# Nanobody mutations against a cyanobacterial nuclear transport factor 2 family protein

Target, a nuclear transport factor 2 family protein from Cyanophyceae: MLPATELRTLIKIAADACQTKNAKAFASLFTATGELIIPGYRFVGKEEIEQVTHSYLGACESVTITIQRIIVEGNQAVVEWVWSSVEKETGKQTYAENAIVVNFKAGAIARWREYSDKKTVNRKP

Starting nanobody, numbered sequentially along the chain: QVQLQESGGGLVQAGGSLRLSCAASGNIFGLSLFGWYRQAPGKEREFVASILSKHNIKYADSVKGRFTISRDNAKNTVYLQMNSLKPEDTAVYYCAVTKPGDVFGGDDHAYWGQGTQVTVSS

Backbone model:
């Protein structure tokens, strides 16, 4: 069982991978059978996680994540963060207040389950 | 901009089979959610099947076991194999796709094809 500081560091690395649009870095944090679960969808294994993350981040001009807090208990964490992104084709802005339940196994992410309160806001002229 | 073209519709006897195709063109990056929907005269459009990945395939209860959705990523084409067709399957079938930027946000922003008619005679 890793110390809480190491689990917090893994979560910060995940956020940075998203902000730098590095889907491979994000997927590399997962176990070989790791799960990424978002509303309505479940992705299993590094390859599928990298593919979906690449597709989503590739559509974004920019991604900014502000971590609000990280609660750690044993080999689990709950992350609250704010996601802000701008879509390349349209300039559409998305704000999402996410709660993420993360389960760790052997120093990697075994499950990343997101709950999302999302708003889409167009940039004011 | 994404454009969708359905094909493969037609007239078929009950118990027969048809295979619908939906070819996507335009700016599609990687993994996109494709769906098939249908609308019979005088009824609301209803969900038939969707595919995002091999772990993310869904079917309406009315078609489960008879219809199979699949995709060919190299061709940006999705298919609906329809077996054991019934007169109740008669409808215009539409393909829809949600771009990667919209798939995870919960918005209903989808691009739609023009539709292809499927008629199942008894």
């Amino acid at each position: 069982m890793l110390p809480a500081t190491e689990l917090r560091t893994l979560i910060k690395i995940a956020a940075d991978a998203c902000q730098t649009k590095n889907a491979k870095a994000f997927a590399s944090l997962f176990t070989a059978t790791g799960e990424l679960i978002i509303p309505g969808y479940r992705f299993v294994g590094k390859e599928e996680i990298e593919q979906v993350t690449h597709s989503y981040l590739g559509a974004c001009e920019s991604v900014t994540i502000t971590i609000q807090r990280i609660i750690v208990e044993g080999n689990q964490a709950v992350v609250e963060w704010v996601w802000s992104s701008v879509e390349k084709e349209t300039g559409k802005q998305t704000y999402a207040e996410n709660a993420i339940v993360v389960n760790f196994k052997a120093g990697a992410i075994a499950r990343w389950r997101e709950y999302s309160d999302k708003k889409t806001v167009n940039r004011k002229p | 901009q994404v454009q969708l073209q359905e094909s493969g519709g037609g007239l078929v006897q009950a118990g027969g089979s048809l295979r619908l195709s939906c070819a996507a063109s335009g700016n599609i990056f990687g993994l996109s959610l494709f769906g098939w929907y249908r609308q019979a005269p005088g009824k609301e459009r209803e969900f038939v099947a969707s595919i995002l990945s091999k772990h993310n395939i869904k079917y309406a209860d009315s078609v489960k076991g008879r219809f199979t959705i699949s995709r060919d990523n190299a061709k940006n084409t999705v298919y609906l194999q329809m077996n054991s067709l019934k007169p109740e399957d008669t409808a215009v079938y539409y393909c829809a796709v949600t771009k990667p930027g919209d798939v995870f946000g919960g918005d209903d922003h989808a691009y739609w094809g023009q539709g292809t008619q499927v008629t199942v005679s008894s």

All structures and binding effects here are computed predictions; none has been measured.

## N56I

Can I order N56I without worrying about losing binding?

Prediction: No, binding likely drops. In CDR2, the binder's Asn56 rests against target Tyr41 and hydrogen bonds to the backbone of target Arg42. Isoleucine has no amide to make that bond, which may explain the loss, although the mutant cannot be placed reliably on the target. The starting design remains the parent sequence.

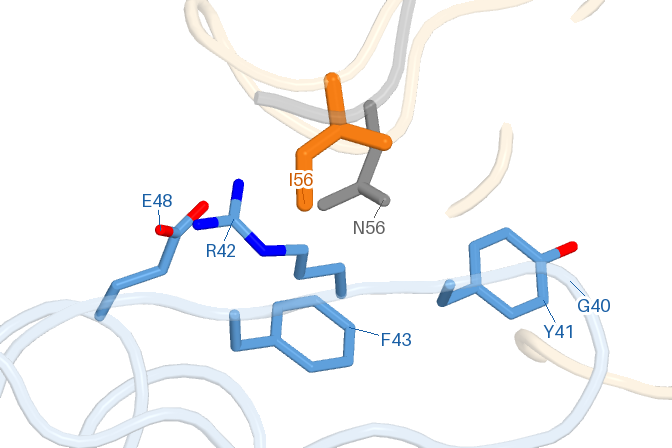
N56I laid onto the parent's pose near target Tyr41 and Arg42, with the old side chain gray, the new one orange and target residues blue. Here and below, any dashes link polar atoms that lie close in one sampled model; a bond that most other predictions lack is treated as absent in the text.

## S53T

Does S53T leave binding intact?

Prediction: Yes, and it improves it greatly. The binder's Ser53, in CDR2, hydrogen bonds to target Glu48. Threonine keeps that bond and also nestles against target Phe43 and Glu48, so its extra methyl group probably improves the fit. The nanobody settles into a different position, and its Pro100 loses contact with target Ser55. This mutant becomes the parent sequence.

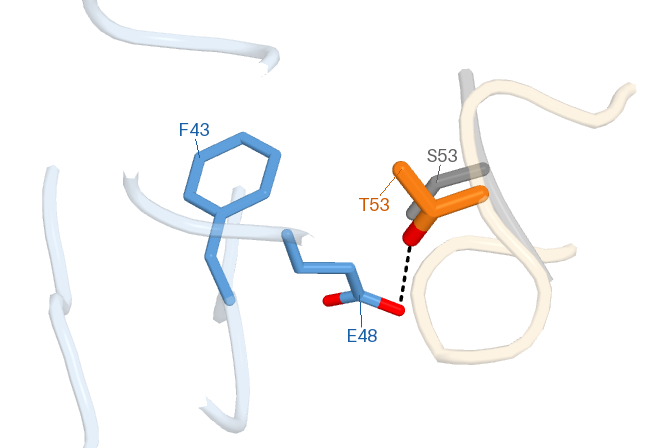
S53T with target Phe43 and Glu48.

## H55L

Good or bad for binding: H55L?

Prediction: Very bad. The binder's His55, in CDR2, lies against target Val44 and Glu48 and hydrogen bonds to the glutamate. Leucine offers the carboxylate no polar partner, a plausible cause of the drop, but the modelled complex is too uncertain to show its contacts. His55 stays.

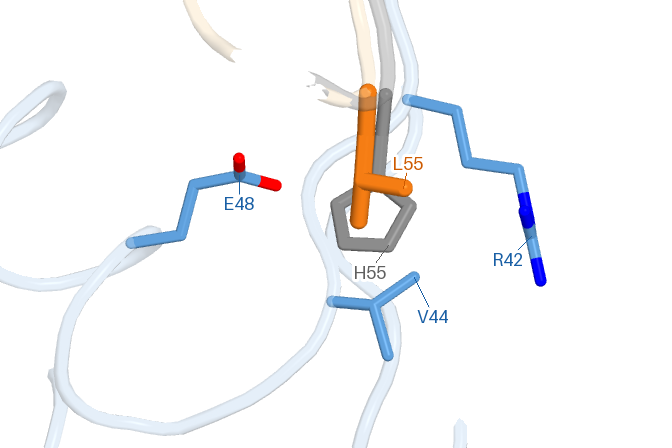
H55L with target Arg42, Val44 and Glu48.

## G105Q

Can I order G105Q without risking binding?

Prediction: Yes, binding should hold steady. The binder's Gly105, in CDR3, has no consistent contact with the target, and glutamine only grazes target Lys92, Thr94 and Lys118. Elsewhere, binder Leu31 meets target Gln51, and binder Phe104 gains a backbone hydrogen bond with target Lys118. These additions bring no clear benefit, and the parent sequence keeps glycine.

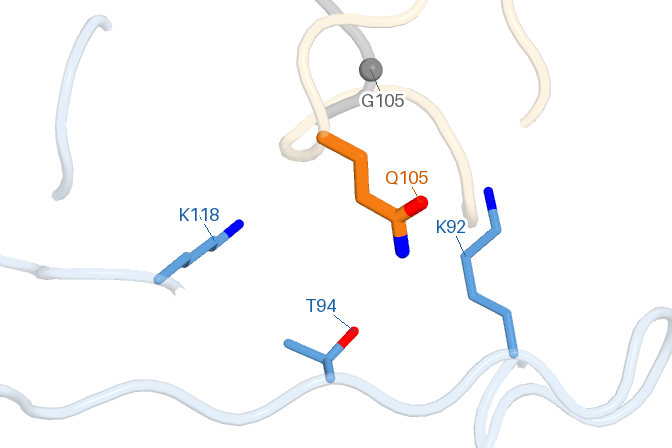
G105Q with target Lys92, Thr94 and Lys118.

## N56P

Does N56P leave binding intact?

Prediction: No, it impairs binding severely. Like isoleucine, proline cannot reproduce the side-chain hydrogen bond from binder Asn56 to the backbone of target Arg42. Its ring also restricts the CDR2 backbone, which could account for the heavier loss. No dependable binding arrangement emerges to confirm this, and Asn56 stays.

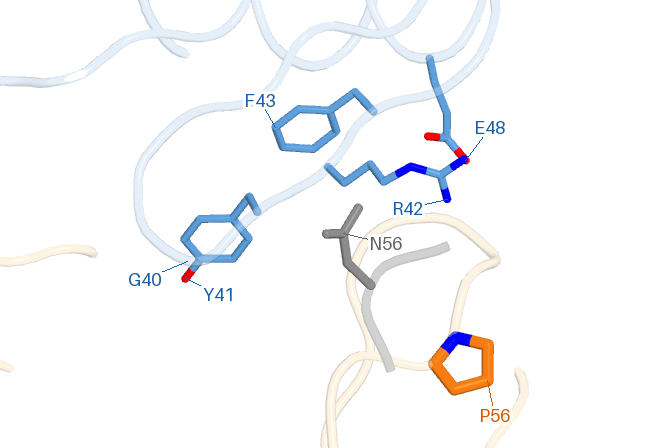
N56P laid onto the parent's pose near target Tyr41 and Arg42.

## H55F

Good or bad for binding: H55F?

Prediction: Very bad. Phenylalanine sits against target Val44 and Glu48 just as the binder's histidine does, but the hydrogen bond to Glu48 is gone. Together with H55L, this suggests that covering the surface is not enough and that the glutamate needs a polar partner here. The mutation is dropped.

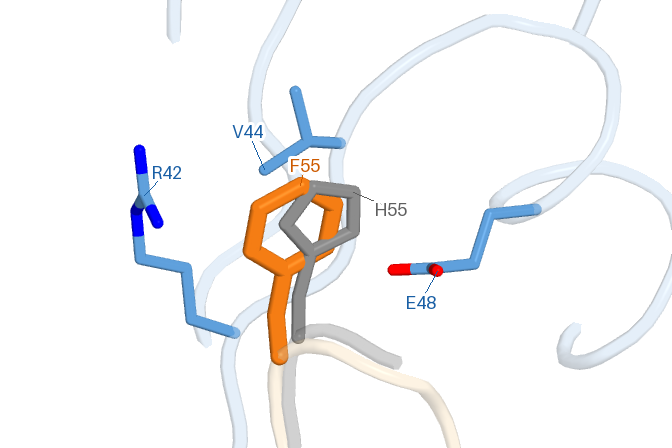
H55F with target Val44 and Glu48.

## L52R

Can I order L52R and expect to keep binding?

Prediction: No, binding likely falls sharply. The binder's Leu52, in CDR2, leans on the aromatic rings of target Tyr41 and Phe43. Arginine brings a long, charged side chain to this hydrophobic patch, probably a poor match, and the mutant's placement on the target is uncertain. Leu52 stays.

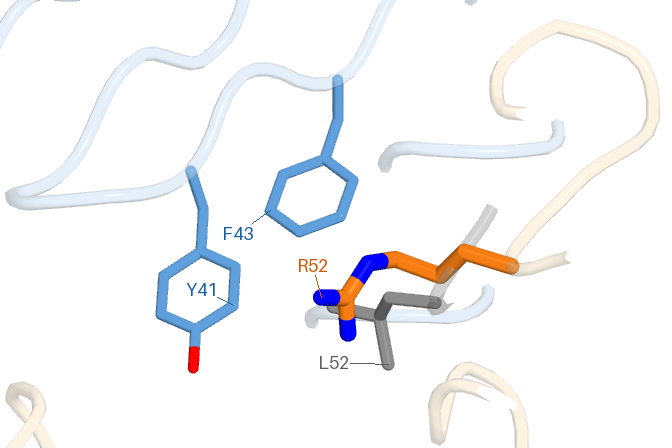
L52R with target Tyr41 and Phe43.

## L52E

Does binding survive L52E intact?

Prediction: No, it is badly impaired. Glutamate puts a negative charge where binder Leu52 meets target Tyr41 and Phe43, and again there is no trustworthy model of the complex. Since both signs of charge fare poorly, the likely problem is replacing a nonpolar side chain with one that prefers water. The parent sequence is unchanged.

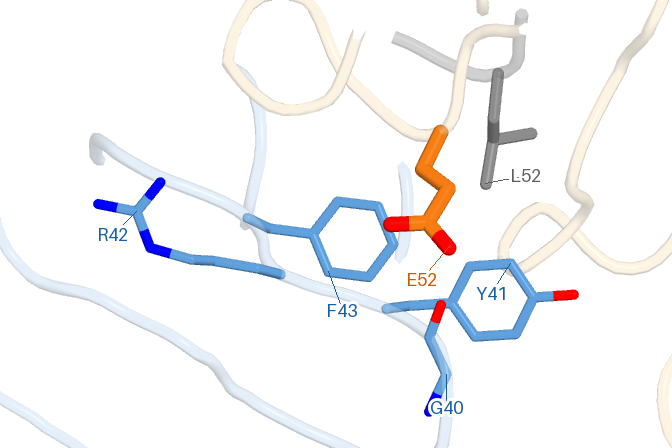
L52E with target Tyr41, Arg42 and Phe43.

## L52D

Good or bad for binding: L52D?

Prediction: Very bad. Aspartate branches at the same point as the binder's leucine but ends in charged oxygens instead of methyl groups. A similar outline apparently cannot replace hydrophobic contact with target Tyr41 and Phe43, though the mutant's own contacts cannot be read with confidence. Leucine is retained.

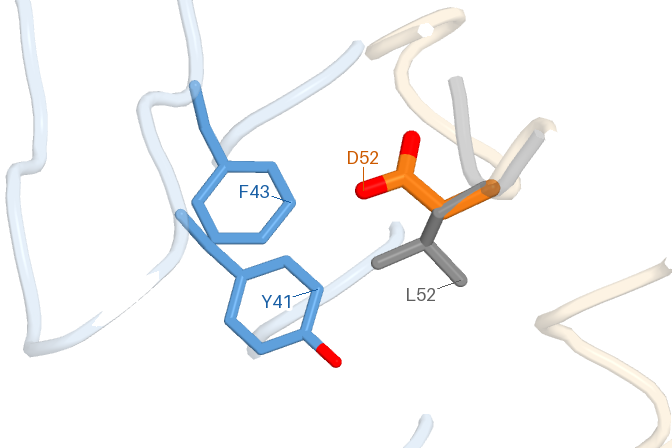
L52D laid onto the parent's pose near target Tyr41 and Phe43.

## P100V

Is P100V safe to order, as far as binding goes?

Prediction: Yes, binding should improve. In the parent sequence, Pro100 of CDR3 makes no lasting contact with the target. Valine fits against Ser55 and Tyr56 on a target helix, and binder Phe104 gains a backbone hydrogen bond with target Lys118. That bond also appears in G105Q without benefit, so the valine's own contacts are the likelier explanation. The parent sequence now carries S53T and P100V.

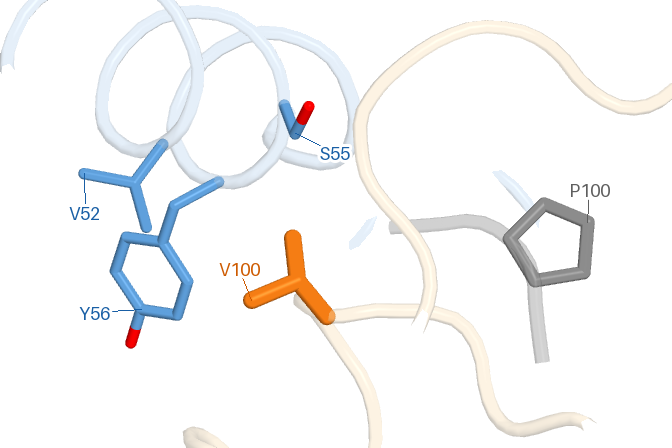
P100V with target Val52, Ser55 and Tyr56, the old binder laid onto the new pose.

## T53V

Does T53V leave binding intact?

Prediction: No, it weakens binding greatly. Valine has nearly the shape of the binder's Thr53 and still touches target Phe43 and Glu48, but it lacks the hydroxyl that bonds to Glu48. Serine offers the bond, valine the nonpolar contact, and threonine both, which probably explains why threonine fares best of the three. Thr53 stays.

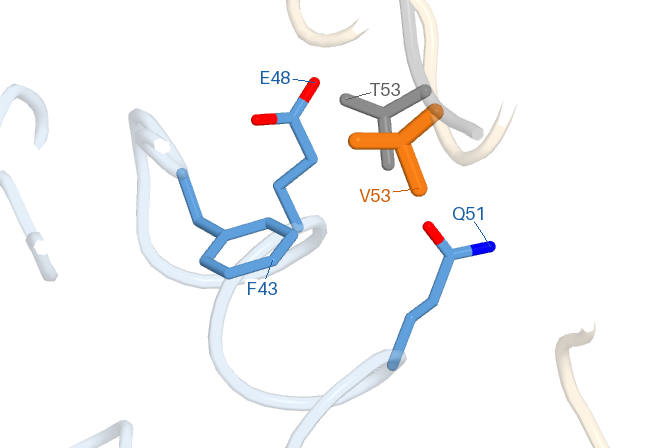
T53V with target Phe43, Glu48 and Gln51.

## L52V

Good or bad for binding: L52V?

Prediction: Very bad. Valine is hydrophobic but shorter than the binder's Leu52, and it keeps target Tyr41 while losing Phe43. Binder Asn56 now touches target Phe43, and binder Phe104 leaves target Tyr41. Position 52 seems to need enough reach to span both rings as well as nonpolar character. The mutation is not kept.

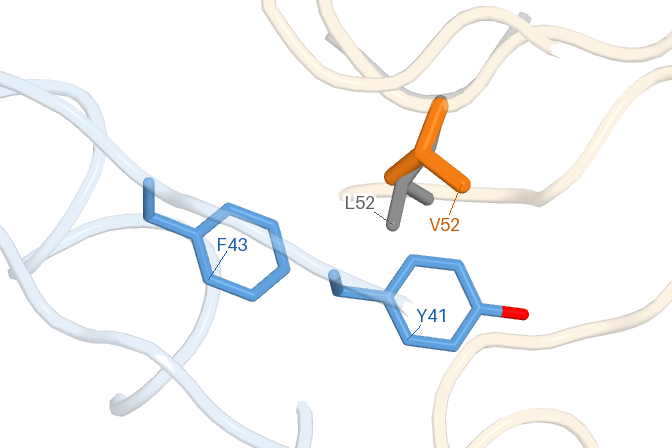
L52V with target Tyr41 and Phe43.

## D107T

Can I order D107T without worrying about losing binding?

Prediction: Yes, binding should stay about the same. The binder's Asp107, in CDR3, forms a salt bridge with target Lys92, whereas threonine makes no persistent contact. The bridge appears to add little, perhaps because water solvates the separated charges about as well as they satisfy each other. With nothing gained, the parent sequence keeps Asp107.

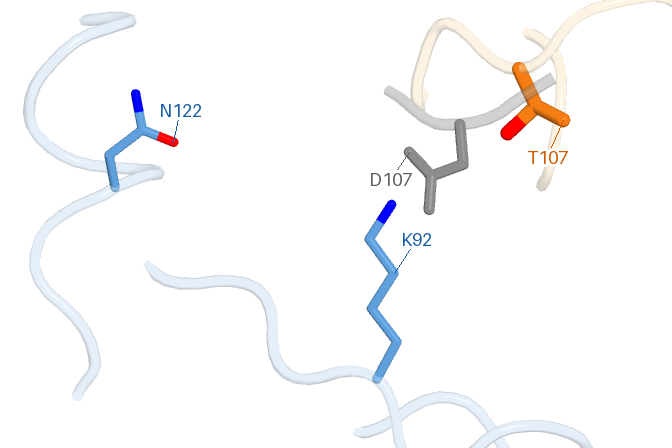
D107T with target Lys92 and Asn122.

## L31Y

Does L31Y leave binding intact?

Prediction: No, it impairs binding. The binder's Leu31, in CDR1, sits against target Val52 and makes a backbone hydrogen bond with target Ser55. Tyrosine preserves both and also touches and hydrogen bonds to target Gln51, while binder Phe104 loses target Tyr41. The contacts do not clearly explain the decline, though the larger ring may fit less comfortably. Leu31 stays.

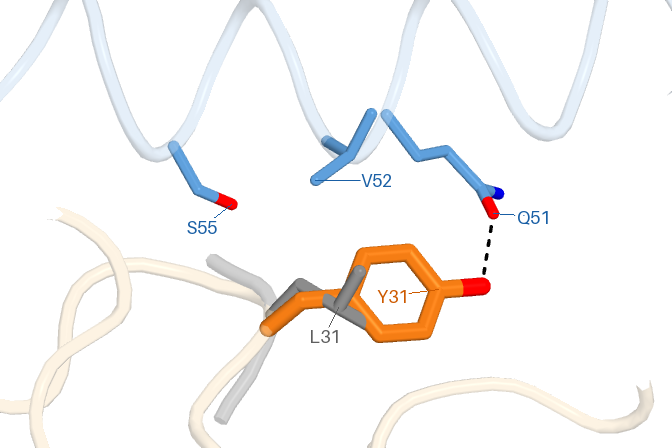
L31Y with target Gln51, Val52 and Ser55.

## L31S

Good or bad for binding: L31S?

Prediction: Bad. Serine hydrogen bonds to target Ser55 and the backbone of target Gln51, but gives up the contact between binder Leu31 and target Val52. Both serine and tyrosine add polar bonding and still fare worse, suggesting that this spot prefers a medium-sized aliphatic side chain. The parent sequence is unchanged.

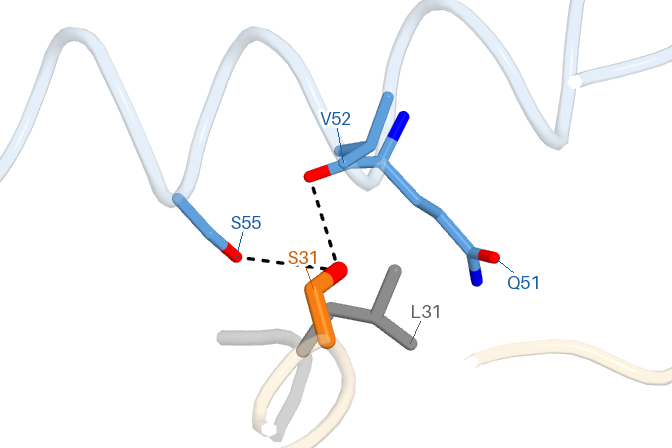
L31S with target Gln51, Val52 and Ser55.

## V100F

Can I order V100F with no cost to binding?

Prediction: No, binding likely drops. The binder's Val100 rests on target Ser55 and Tyr56, whereas phenylalanine turns to target Tyr41 and Val52. Binder Phe104 loses target Phe43 and Val52, so the new ring may be crowding it out. Binder Asp102 also moves away from the like-charged target Glu87, but any relief is evidently too small to compensate. Val100 stays.

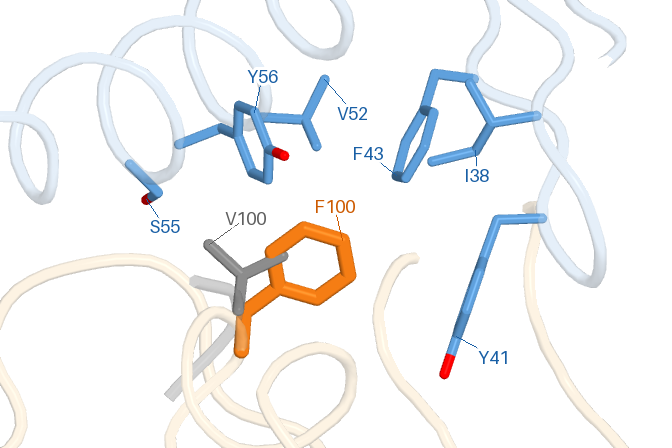
V100F with target Tyr41, Phe43, Val52, Ser55 and Tyr56.

## G101Y

Does G101Y leave binding intact?

Prediction: Yes, and it improves it. The binder's Gly101, in CDR3, only brushes target Tyr56. Tyrosine lies against target Tyr56, Ala59, Cys60 and Glu87 and hydrogen bonds to target Ser85 and Thr94. Its ring and hydroxyl seem well suited to this partly nonpolar, partly polar space.

Elsewhere, binder Leu33 meets target Tyr41 as binder Phe104 leaves it, binder Val100 reaches target Val52, and binder Lys99 gains a salt bridge with target Glu87. These changes may share in the benefit. G101Y joins S53T and P100V in the parent sequence.

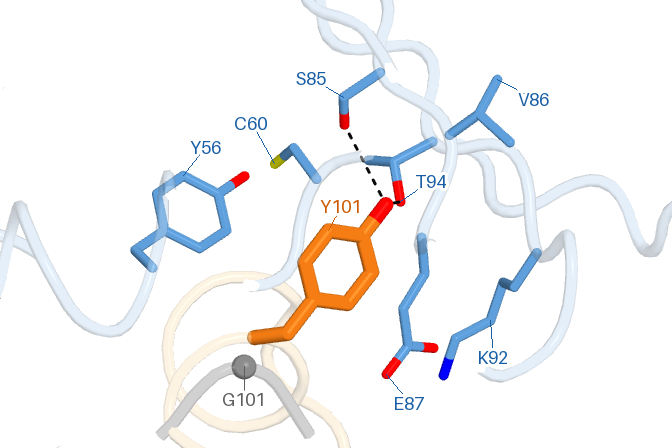
G101Y with target Tyr56, Cys60, Ser85, Glu87 and Thr94.

## L52A

Good or bad for binding: L52A?

Prediction: Very bad. Where binder Leu52 spans target Tyr41 and Phe43, alanine scarcely reaches Tyr41. Binder Phe29 also loses target His54 and Ser55, and binder Val100 loses target Val52. As with valine, a shorter side chain probably leaves the aromatic patch underfilled, and here the disturbance extends to the other loops. Leu52 stays.

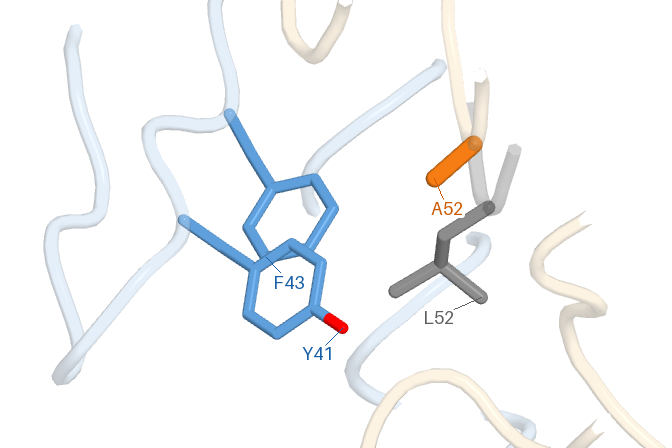
L52A with target Tyr41 and Phe43.

## What this target wants from a binder

The best design overall carries S53T, P100V and G101Y. It has a confidently modelled interface and is predicted to bind far better than the starting nanobody.

Final sequence: QVQLQESGGGLVQAGGSLRLSCAASGNIFGLSLFGWYRQAPGKEREFVASILTKHNIKYADSVKGRFTISRDNAKNTVYLQMNSLKPEDTAVYYCAVTKVYDVFGGDDHAYWGQGTQVTVSS

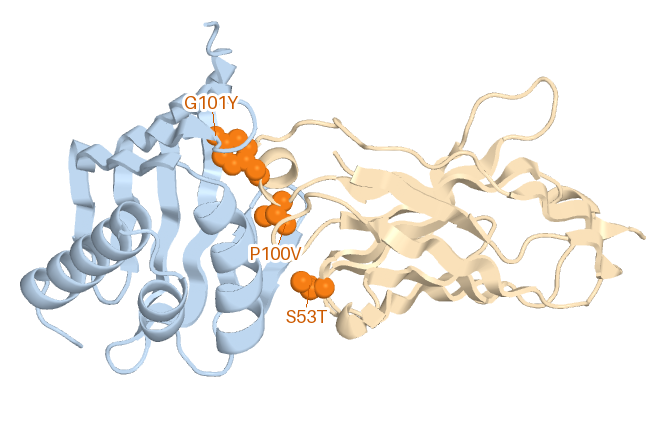
The final complex, with the target pale blue, the binder pale orange and the side chains that differ from the start as orange spheres.

The predictions favor a closely matched CDR2. Binder position 52 needs a nonpolar side chain long enough to cover target Tyr41 and Phe43, and leucine beats every replacement tried. Thr53 and His55 both hydrogen bond to target Glu48, while Asn56 bonds to the backbone of target Arg42. Nonpolar substitutes at these three binder positions all lower predicted binding, even when their shape is similar.

In CDR3, the predictions favor compact valine at position 100, against target Val52, Ser55 and Tyr56. They favor tyrosine at 101, with its ring beside target Tyr56 and its hydrogen bonds to target Ser85 and Thr94. Binder Phe104 lies against target Ile38, Val52 and Tyr56, though no mutant tests it directly. In CDR1, leucine is preferred at 31, beside target Val52. Binder positions 105 and 107 tolerate the one mutation tried at each.

The predictions argue against charged or shorter side chains at binder position 52, giving up the hydrogen bonds at 53, 55 or 56, and placing a large ring at 31 or 100. Added contacts alone do not ensure better predicted binding. The gains come from side chains that reach nearby target surface while preserving the hydrogen bonds of CDR2.